# Side-chain substitutions in a minibinder against a phage tail assembly protein

The binder covers a largely helical, mostly nonpolar surface on a phage tail assembly protein from Paracoccaceae. The target sequence may represent a single domain of that protein.

Target sequence: MAQVLLSRPILRGKTEIAALTLREPGAGEMRGLKLFDILQMDVSALIRLIPRISDPGLSEAEVAGLGPADIAKLGVAVVGFFDGAALTGPDTPTT

Starting binder, 92 residues: SKFKLKKYLSKLENIEKNISFDSPDDIFIKSKLYSLIKFMKKVIKKIEDGGGDGDDDDVIEELIDLAIMVGKSLIDELKEYNPYVEIILSLN

Backbone model:
Amino acid sequence: MAQVLLSRPILRGKTEIAALTLREPGAGEMRGLKLFDILQMDVSALIRLIPRISDPGLSEAEVAGLGPADIAKLGVAVVGFFDGAALTGPDTPTT
Amino acid sequence: SKFKLKKYLSKLENIEKNISFDSPDDIFIKSKLYSLIKFMKKVIKKIEDGGGDGDDDDVIEELIDLAIMVGKSLIDELKEYNPYVEIILSLN
């Protein structure tokens, strides 16, 4: 889990979203995405991935509307998930 | 290989050390550089700590190759972004 504070809150009607929590992407959230694109912080890949892993959940349009500083923060957080679990392979916890 | 990955890590660290990315316009490229350096260090640490145990060797080799590919791509991007990058790299 990673918390990201937005420099510009997302406006959703009368509500402001000033912070996001991102979870580590599973295989399902990575479907149709390449790790190469995520690691180089490809903006199109981030726009597709972040809605799948954010809390509160965002739309692709909301992610696409973020400024470069906020996209960069989210990209750094996402790449940070590939430190231990990704290096040892998907070590799915036994249920 | 690990040695090739360490070579690219050294190149990226030399760029970070010798070129300032202090402008507000630099935030995205600075974040890419920061993230990739940290990722490469984690891959190298995992190789050195892992010692070849378990079934992860194929995954780690794929991560090494991937990290090298991303490193090459970022170095090319950095060269276009700031012409001093080629000068810094030519001194190695």

All structures and outcomes here are computed, and the statements about binding describe predicted interface quality that no experiment has tested.

Helix 2 of the binder runs from target Pro68 and Ala69, past Met41, Val76 and Val79, to Asp83 and Thr88. Helix 3 covers target Leu35, Phe36, Leu39, Gln40 and Leu87. Each trial modifies the best design so far and is compared with it.

## Trial 1: p.Lys46Val and p.Met69Trp

The pair p.Lys46Val and p.Met69Trp underperforms in silico by a wide margin. Originally, binder Lys46 in helix 2 rests on target Thr88, and binder Met69 in helix 3 on target Phe36. The variant cannot be placed reliably on the target. Valine may be too short or tryptophan too bulky, but the effects are inseparable.

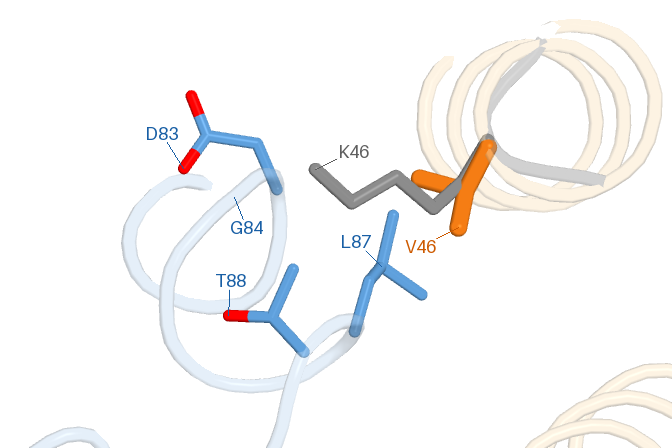
Old (gray) and new (orange) side chains of p.Lys46Val, overlaid on the earlier pose, with target Asp83, Gly84, Leu87 and Thr88 in blue. The close-ups each come from a single predicted structure, whose polar contacts are dashed; the description keeps to bonds found in a majority of the models.

## Trial 2: p.Lys32Tyr and p.Lys46Ile

With p.Lys32Tyr and p.Lys46Ile, predicted binding is greatly reduced. These helix 2 lysines lie against target Met41 and Thr88, respectively, and without them no dependable binding mode emerges. Both substitutions exchange a flexible, charged chain for a stiffer, neutral one, and either could be responsible.

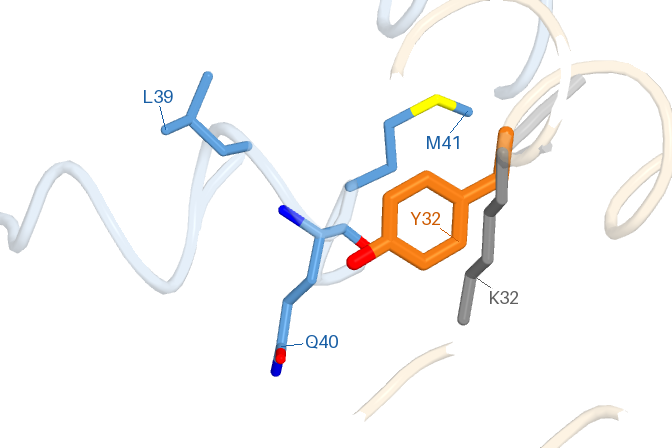
p.Lys32Tyr overlaid on the earlier pose, with target Leu39, Gln40 and Met41.

## Trial 3: p.Val43Ile and p.Leu63Asn

Combining p.Val43Ile with p.Leu63Asn sharply reduces predicted binding. Binder Val43 in helix 2 has no stable target contact, whereas binder Leu63 in helix 3 meets target Leu87. The variant's position is uncertain. A polar amide is a poor partner for leucine, which makes Asn63 the likelier, though unproven, cause.

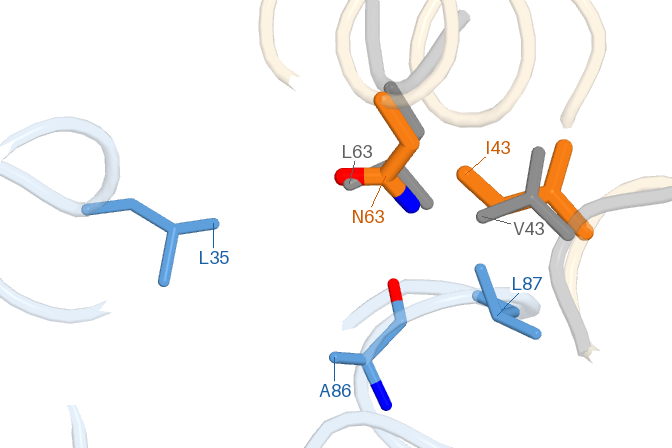
p.Leu63Asn and p.Val43Ile overlaid on the earlier pose, with target Leu35, Ala86 and Leu87.

## Trial 4: p.Lys7Arg

The substitution p.Lys7Arg leaves predicted binding essentially unchanged. Neither side chain at this helix 1 position engages the target consistently, and the positive charge is conserved. The binder keeps Lys7.

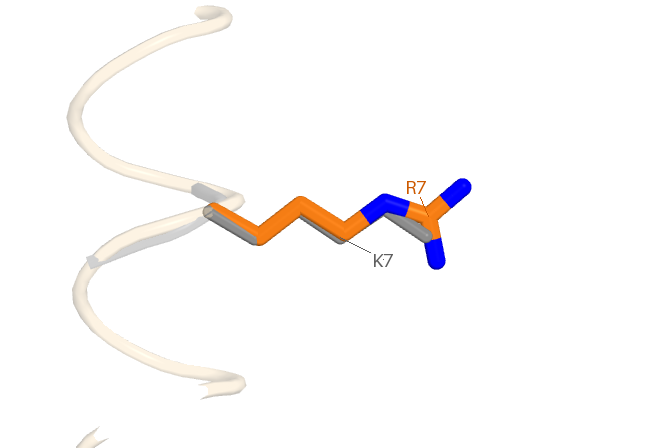
p.Lys7Arg, with no target residue near enough to draw.

## Trial 5: p.Val59Ile and p.Ser73Asp

A variant carrying p.Val59Ile and p.Ser73Asp strongly underperforms in silico. In helix 3, binder Val59 only grazes target Leu87, while binder Ser73 forms a hydrogen bond with target Gln40. No trustworthy arrangement is found after the change. Aspartate lacks serine's hydroxyl donor and adds a charge, which may disturb that bond, although Ile59 could also contribute.

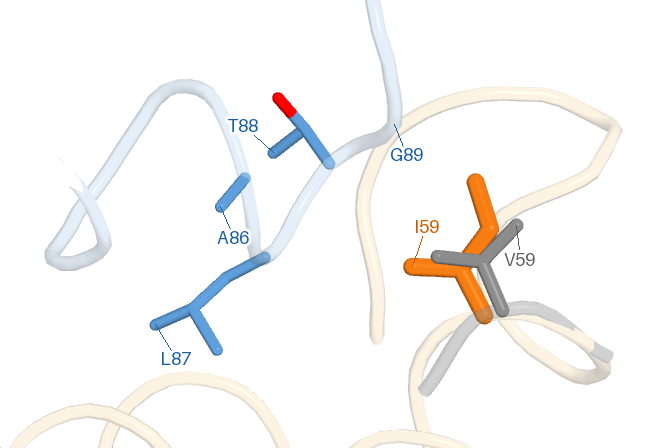
p.Val59Ile overlaid on the earlier pose, with target Ala86, Leu87, Thr88 and Gly89.

## Trial 6: p.Lys42Glu

Predicted binding is greatly reduced by p.Lys42Glu alone. Binder Lys42 in helix 2 lies against target Asp83 and forms a salt bridge with it. The glutamate variant has no well-defined placement, probably because charge reversal turns an attraction into a repulsion.

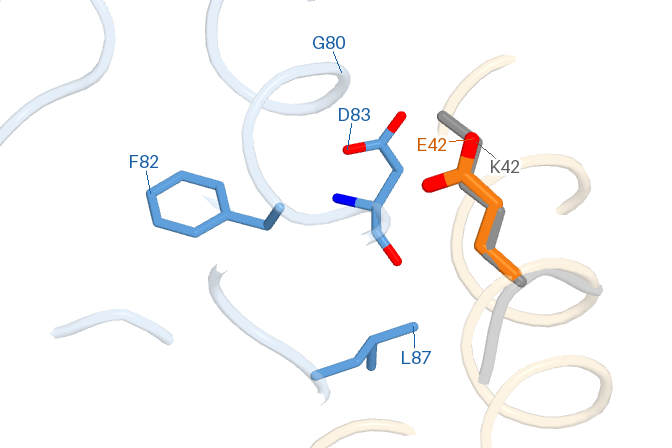
p.Lys42Glu overlaid on the earlier pose, with target Gly80, Phe82, Asp83 and Leu87.

## Trial 7: p.Ser31Pro

The p.Ser31Pro variant underperforms severely in silico. Binder Ser31 sits against target Ala72, and with proline the complex is no longer modelled with confidence. Proline cannot donate a backbone hydrogen bond, so it plausibly distorts helix 2 within the stretch that faces the target.

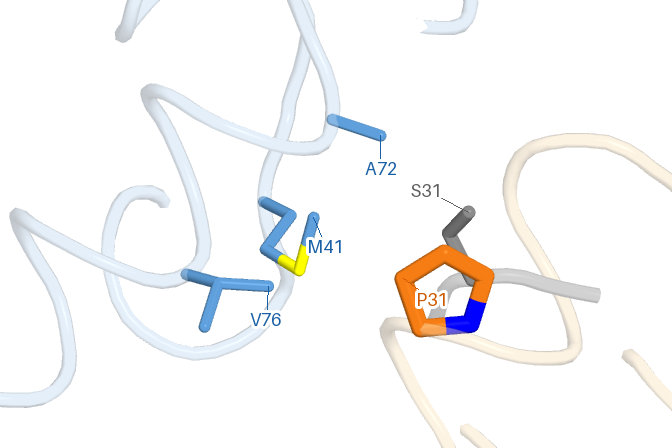
p.Ser31Pro with target Met41, Ala72 and Val76.

## Trial 8: p.Ser35Met

With p.Ser35Met, predicted binding is reduced. Binder Ser35 in helix 2 contacts target Val79, and methionine extends this to target Met41 and Val76. However, neighbouring binder Tyr34 loses its contact with Val76. The longer chain may crowd a closely fitting region, offsetting whatever its new contacts provide.

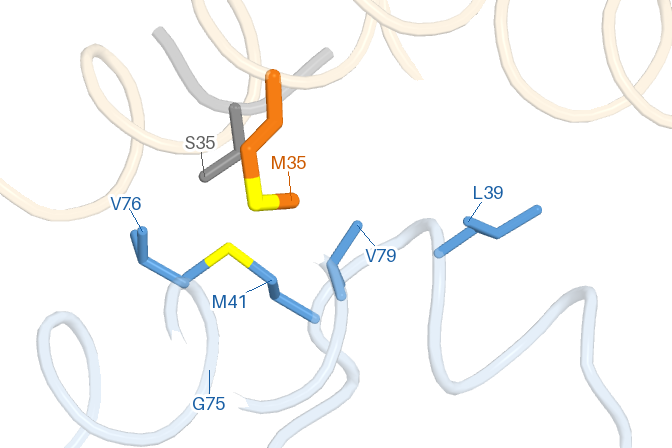
p.Ser35Met with target Leu39, Met41, Gly75, Val76 and Val79.

## Trial 9: p.Leu66Tyr

Introducing p.Leu66Tyr causes a large reduction in predicted binding. Binder Leu66 in helix 3 nestles among target Leu35, Phe36 and Leu39, whereas the tyrosine variant finds no reliable fit. A rigid ring with a polar tip probably suits this hydrophobic patch less well than leucine does.

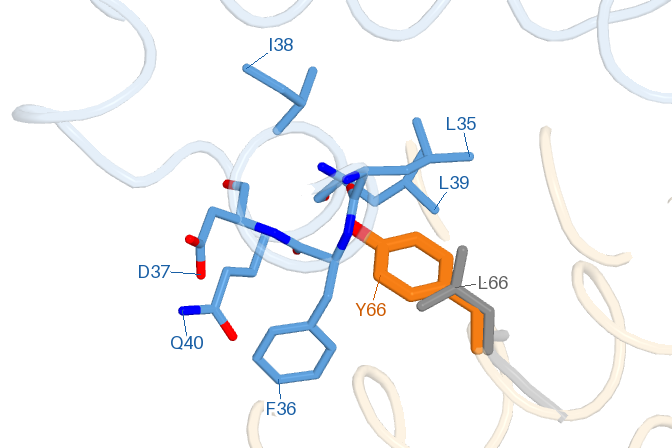
p.Leu66Tyr overlaid on the earlier pose, with target residues Leu35 through Gln40.

## Trial 10: p.Ile27Trp and p.Lys46Ala

Together, p.Ile27Trp and p.Lys46Ala underperform in silico. In helix 2, binder Ile27 touches target Pro68 and Ala69, but tryptophan retains only Ala69. Binder position 46 shifts its contact from target Thr88 to Leu87. Either change may account for the decline, although this variant, unlike the earlier ones lacking Lys46, keeps a defined binding mode.

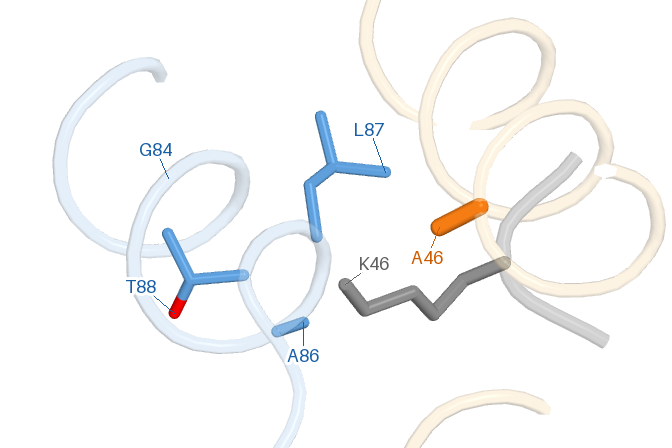
p.Lys46Ala with target Gly84, Ala86, Leu87 and Thr88.

## Trial 11: p.Ser31Ala and p.Val43Ile

Predicted binding is about unchanged with p.Ser31Ala and p.Val43Ile, and neither is carried forward. Binder Ala31 keeps serine's contact with target Ala72 and adds Met41, suggesting that a small, helix-compatible residue suffices here. Binder Ile43, like valine, stays out of steady contact. Its apparent tolerance strengthens the case against Asn63 in trial 3.

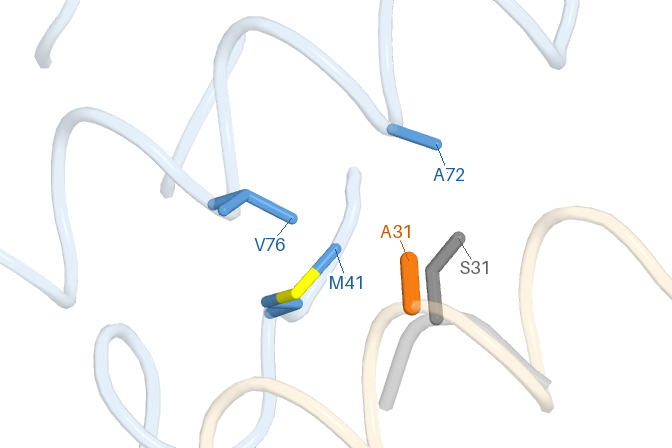
p.Ser31Ala with target Met41, Ala72 and Val76.

## Trial 12: p.Ser31Gly and p.Leu66Ala

The combination of p.Ser31Gly and p.Leu66Ala falls far short of the best design so far in silico. Binder Gly31 gives up target Ala72 and merely brushes Met41 and Val76. Binder Ala66 keeps target Leu35 but no longer reaches Phe36 or Leu39. Lost hydrophobic contact and glycine's tendency to loosen helices are both plausible causes.

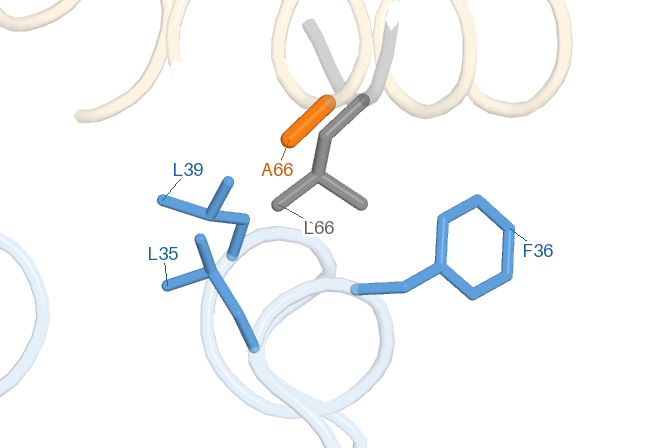
p.Leu66Ala with target Leu35, Phe36 and Leu39.

## Trial 13: p.Ile27Val and p.Asp56Ala

When p.Ile27Val accompanies p.Asp56Ala, predicted binding is steeply reduced. Binder Ile27 originally covers target Pro68 and Ala69, and binder Asp56, in the loop before helix 3, meets target Thr88. The variant's placement is unresolved. Shortening side chains at opposite ends of the interface may weaken both, but these contacts do not readily explain so large a loss.

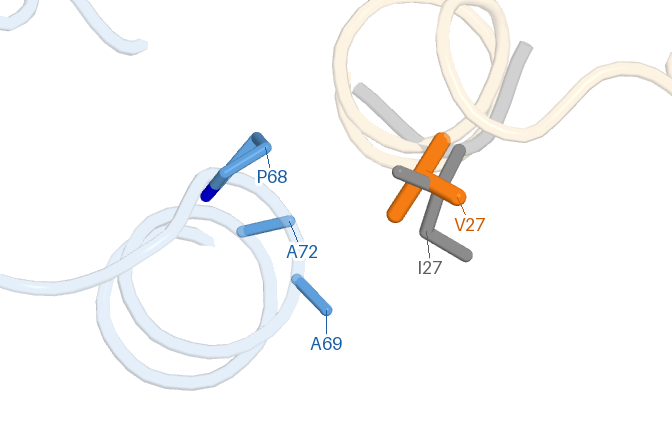
p.Ile27Val overlaid on the earlier pose, with target Pro68, Ala69 and Ala72.

## Trial 14: p.Ile19Val and p.Val59Pro

The variant with p.Ile19Val and p.Val59Pro outperforms in silico and becomes the best design so far. Binder position 19, in a loop, has no persistent target contact before or after. Binder Pro59 loses valine's marginal touch on target Leu87, so these contacts do not explain the gain. Proline can suit the beginning of a helix, as here in helix 3, but neither substitution can be credited individually.

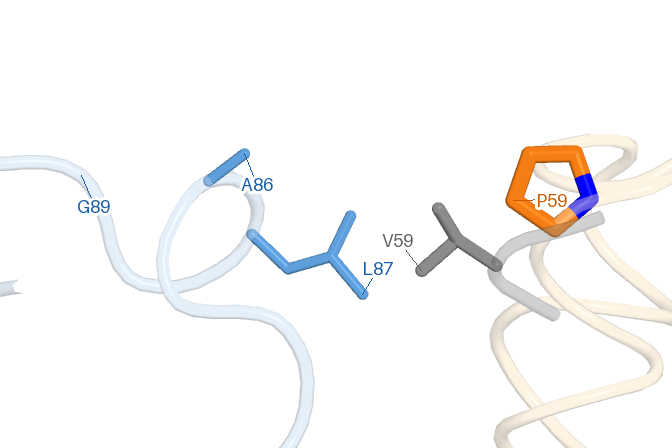
p.Val59Pro with target Ala86, Leu87 and Gly89.

## Trial 15: p.Phe28Trp and p.Phe39Asn

Adding p.Phe28Trp and p.Phe39Asn greatly reduces predicted binding. In helix 2, binder Phe28 contacts target Met41, Val43, Ile71 and Ala72, while binder Phe39 lies against target Leu39 and Phe82. The variant does not settle into a credible complex. Tryptophan may overfill the first site, and asparagine removes a hydrophobic ring from the second. Their shares are unknown.

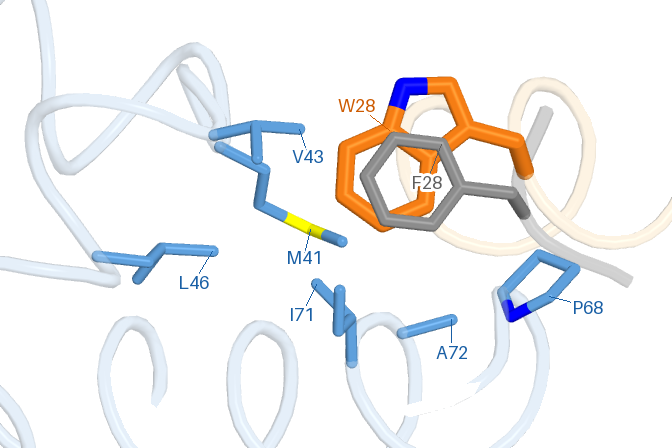
p.Phe28Trp with target Met41, Val43, Leu46, Pro68, Ile71 and Ala72.

## Trial 16: p.Phe28Leu

Predicted binding is improved by p.Phe28Leu, which is carried forward. Of the target residues reached by binder Phe28, leucine retains only Ala72. Elsewhere, binder Ser73 gains contact with target Phe36, and binder Ser35 loses a contact with target Val76 present in the preceding best design. The smaller side chain may let the helices seat more comfortably, since the gain comes despite less contact at the substituted position.

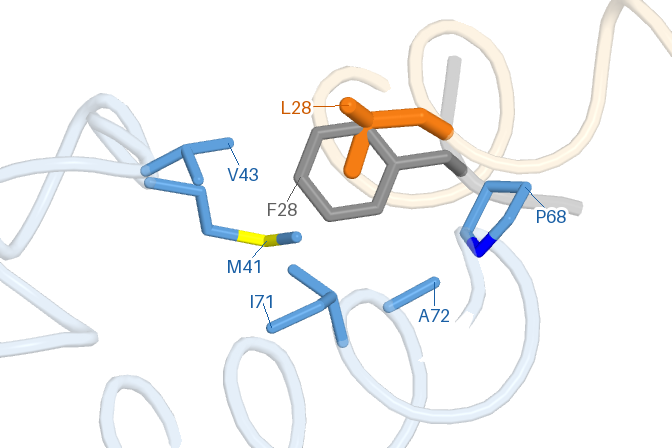
p.Phe28Leu with target Met41, Val43, Pro68, Ile71 and Ala72.

## Trial 17: p.Ile27Thr and p.Leu63Phe

Paired, p.Ile27Thr and p.Leu63Phe underperform in silico. Binder Thr27 keeps target Ala69 but loses Pro68, as tryptophan did. Binder Leu63 at this stage touches target Gly84 and Leu87, whereas phenylalanine touches Leu35 and Leu87. The smaller, more polar threonine or the bulkier ring could each impair the fit.

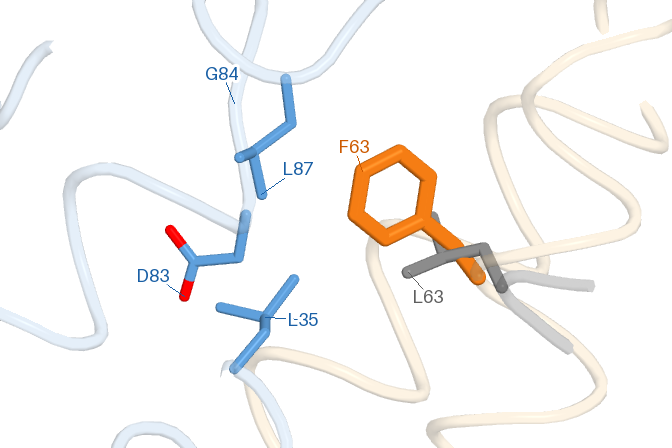
p.Leu63Phe with target Leu35, Asp83, Gly84 and Leu87.

## Trial 18: p.Tyr34Asp

A large reduction in predicted binding follows p.Tyr34Asp. Binder Tyr34 in helix 2 covers target Val76, but aspartate makes no lasting target contact. Binder Ile27 also loses target Pro68. A short, charged side chain probably cannot shield the valine, and the more distant loss suggests a shift along the helix.

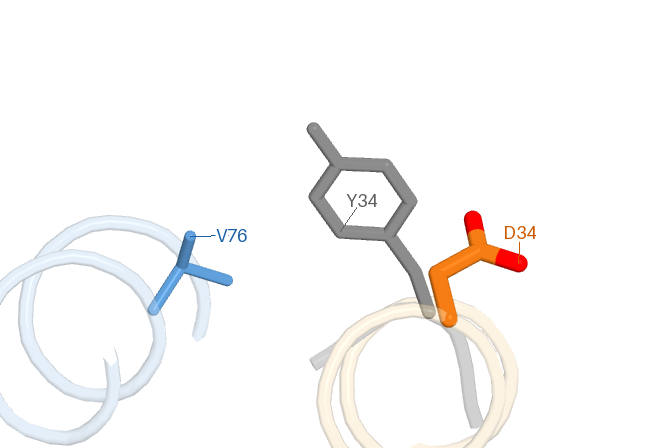
p.Tyr34Asp with target Val76.

## Trial 19: p.Glu62Arg and p.Met69Arg

With p.Glu62Arg and p.Met69Arg, both in helix 3, predicted binding is improved, and the pair is retained. Binder position 62 has no stable target contact in either form. Binder Arg69 rests on target Phe36, as methionine does. Binder Lys46 regains target Thr88, while binder Leu63 loses target Gly84. Arginine can interact favorably with an aromatic ring, and both substitutions make an acidic stretch of the binder more positive, but the source of the gain is not isolated.

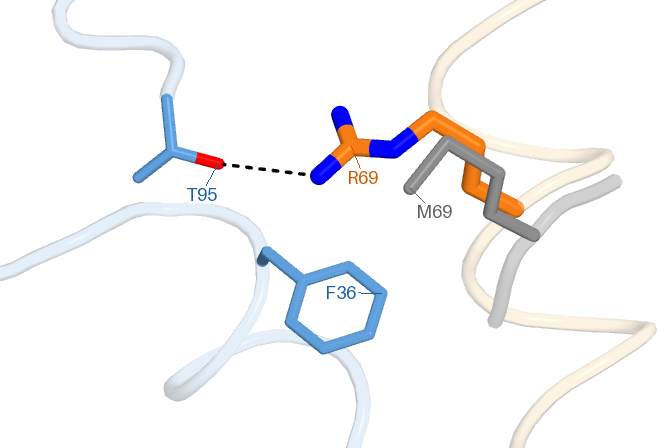
p.Met69Arg with target Phe36 and Thr95.

## The resulting design

The best design overall comes from trial 19 and carries p.Ile19Val, p.Phe28Leu, p.Val59Pro, p.Glu62Arg and p.Met69Arg. It far outperforms the starting design in silico, and its interface is predicted with confidence.

Final binder: SKFKLKKYLSKLENIEKNVSFDSPDDILIKSKLYSLIKFMKKVIKKIEDGGGDGDDDDPIERLIDLAIRVGKSLIDELKEYNPYVEIILSLN

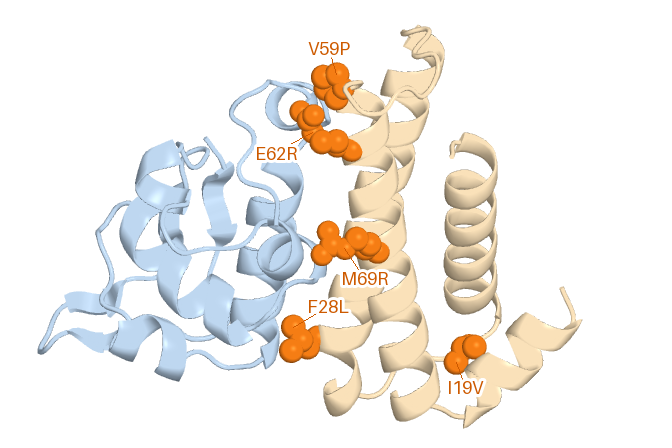
The final complex, with the target in pale blue, the binder in pale orange and side chains that differ from the start as orange spheres.

## What the predictions favor on this target

The predictions favor hydrophobic side chains of well-matched size. In helix 3, binder Leu66 and Val70 cover the patch around target Phe36 and Leu39, and binder Leu63 meets target Leu87. In helix 2, binder Ile27 covers target Pro68 and Ala69, Tyr34 covers target Val76, and Phe39 lies against target Leu39, Phe82 and Leu87. Leucine is preferred to phenylalanine at binder position 28, beside target Ala72. Small residues suit the close approaches: serine or alanine at binder position 31, and serine at 35.

Polar and charged residues complete the interface. Binder Lys42 stays against target Asp83, although the final model does not show the starting salt bridge. Binder Ser73 hydrogen-bonds to target Gln40, and binder Lys32, Lys46 and Arg69 rest on target Met41, Thr88 and Phe36, respectively. Evidence for these last four positions, and for 27, 39 and 63, comes only from paired substitutions, while Val70 is untested.

The clearest substitutions to avoid in the binder are glutamate at 42, aspartate at 34, proline at 31, tyrosine at 66 and, less severely, methionine at 35. Additional contacts do not by themselves improve predicted binding, and changes at positions with little or no target contact can still matter.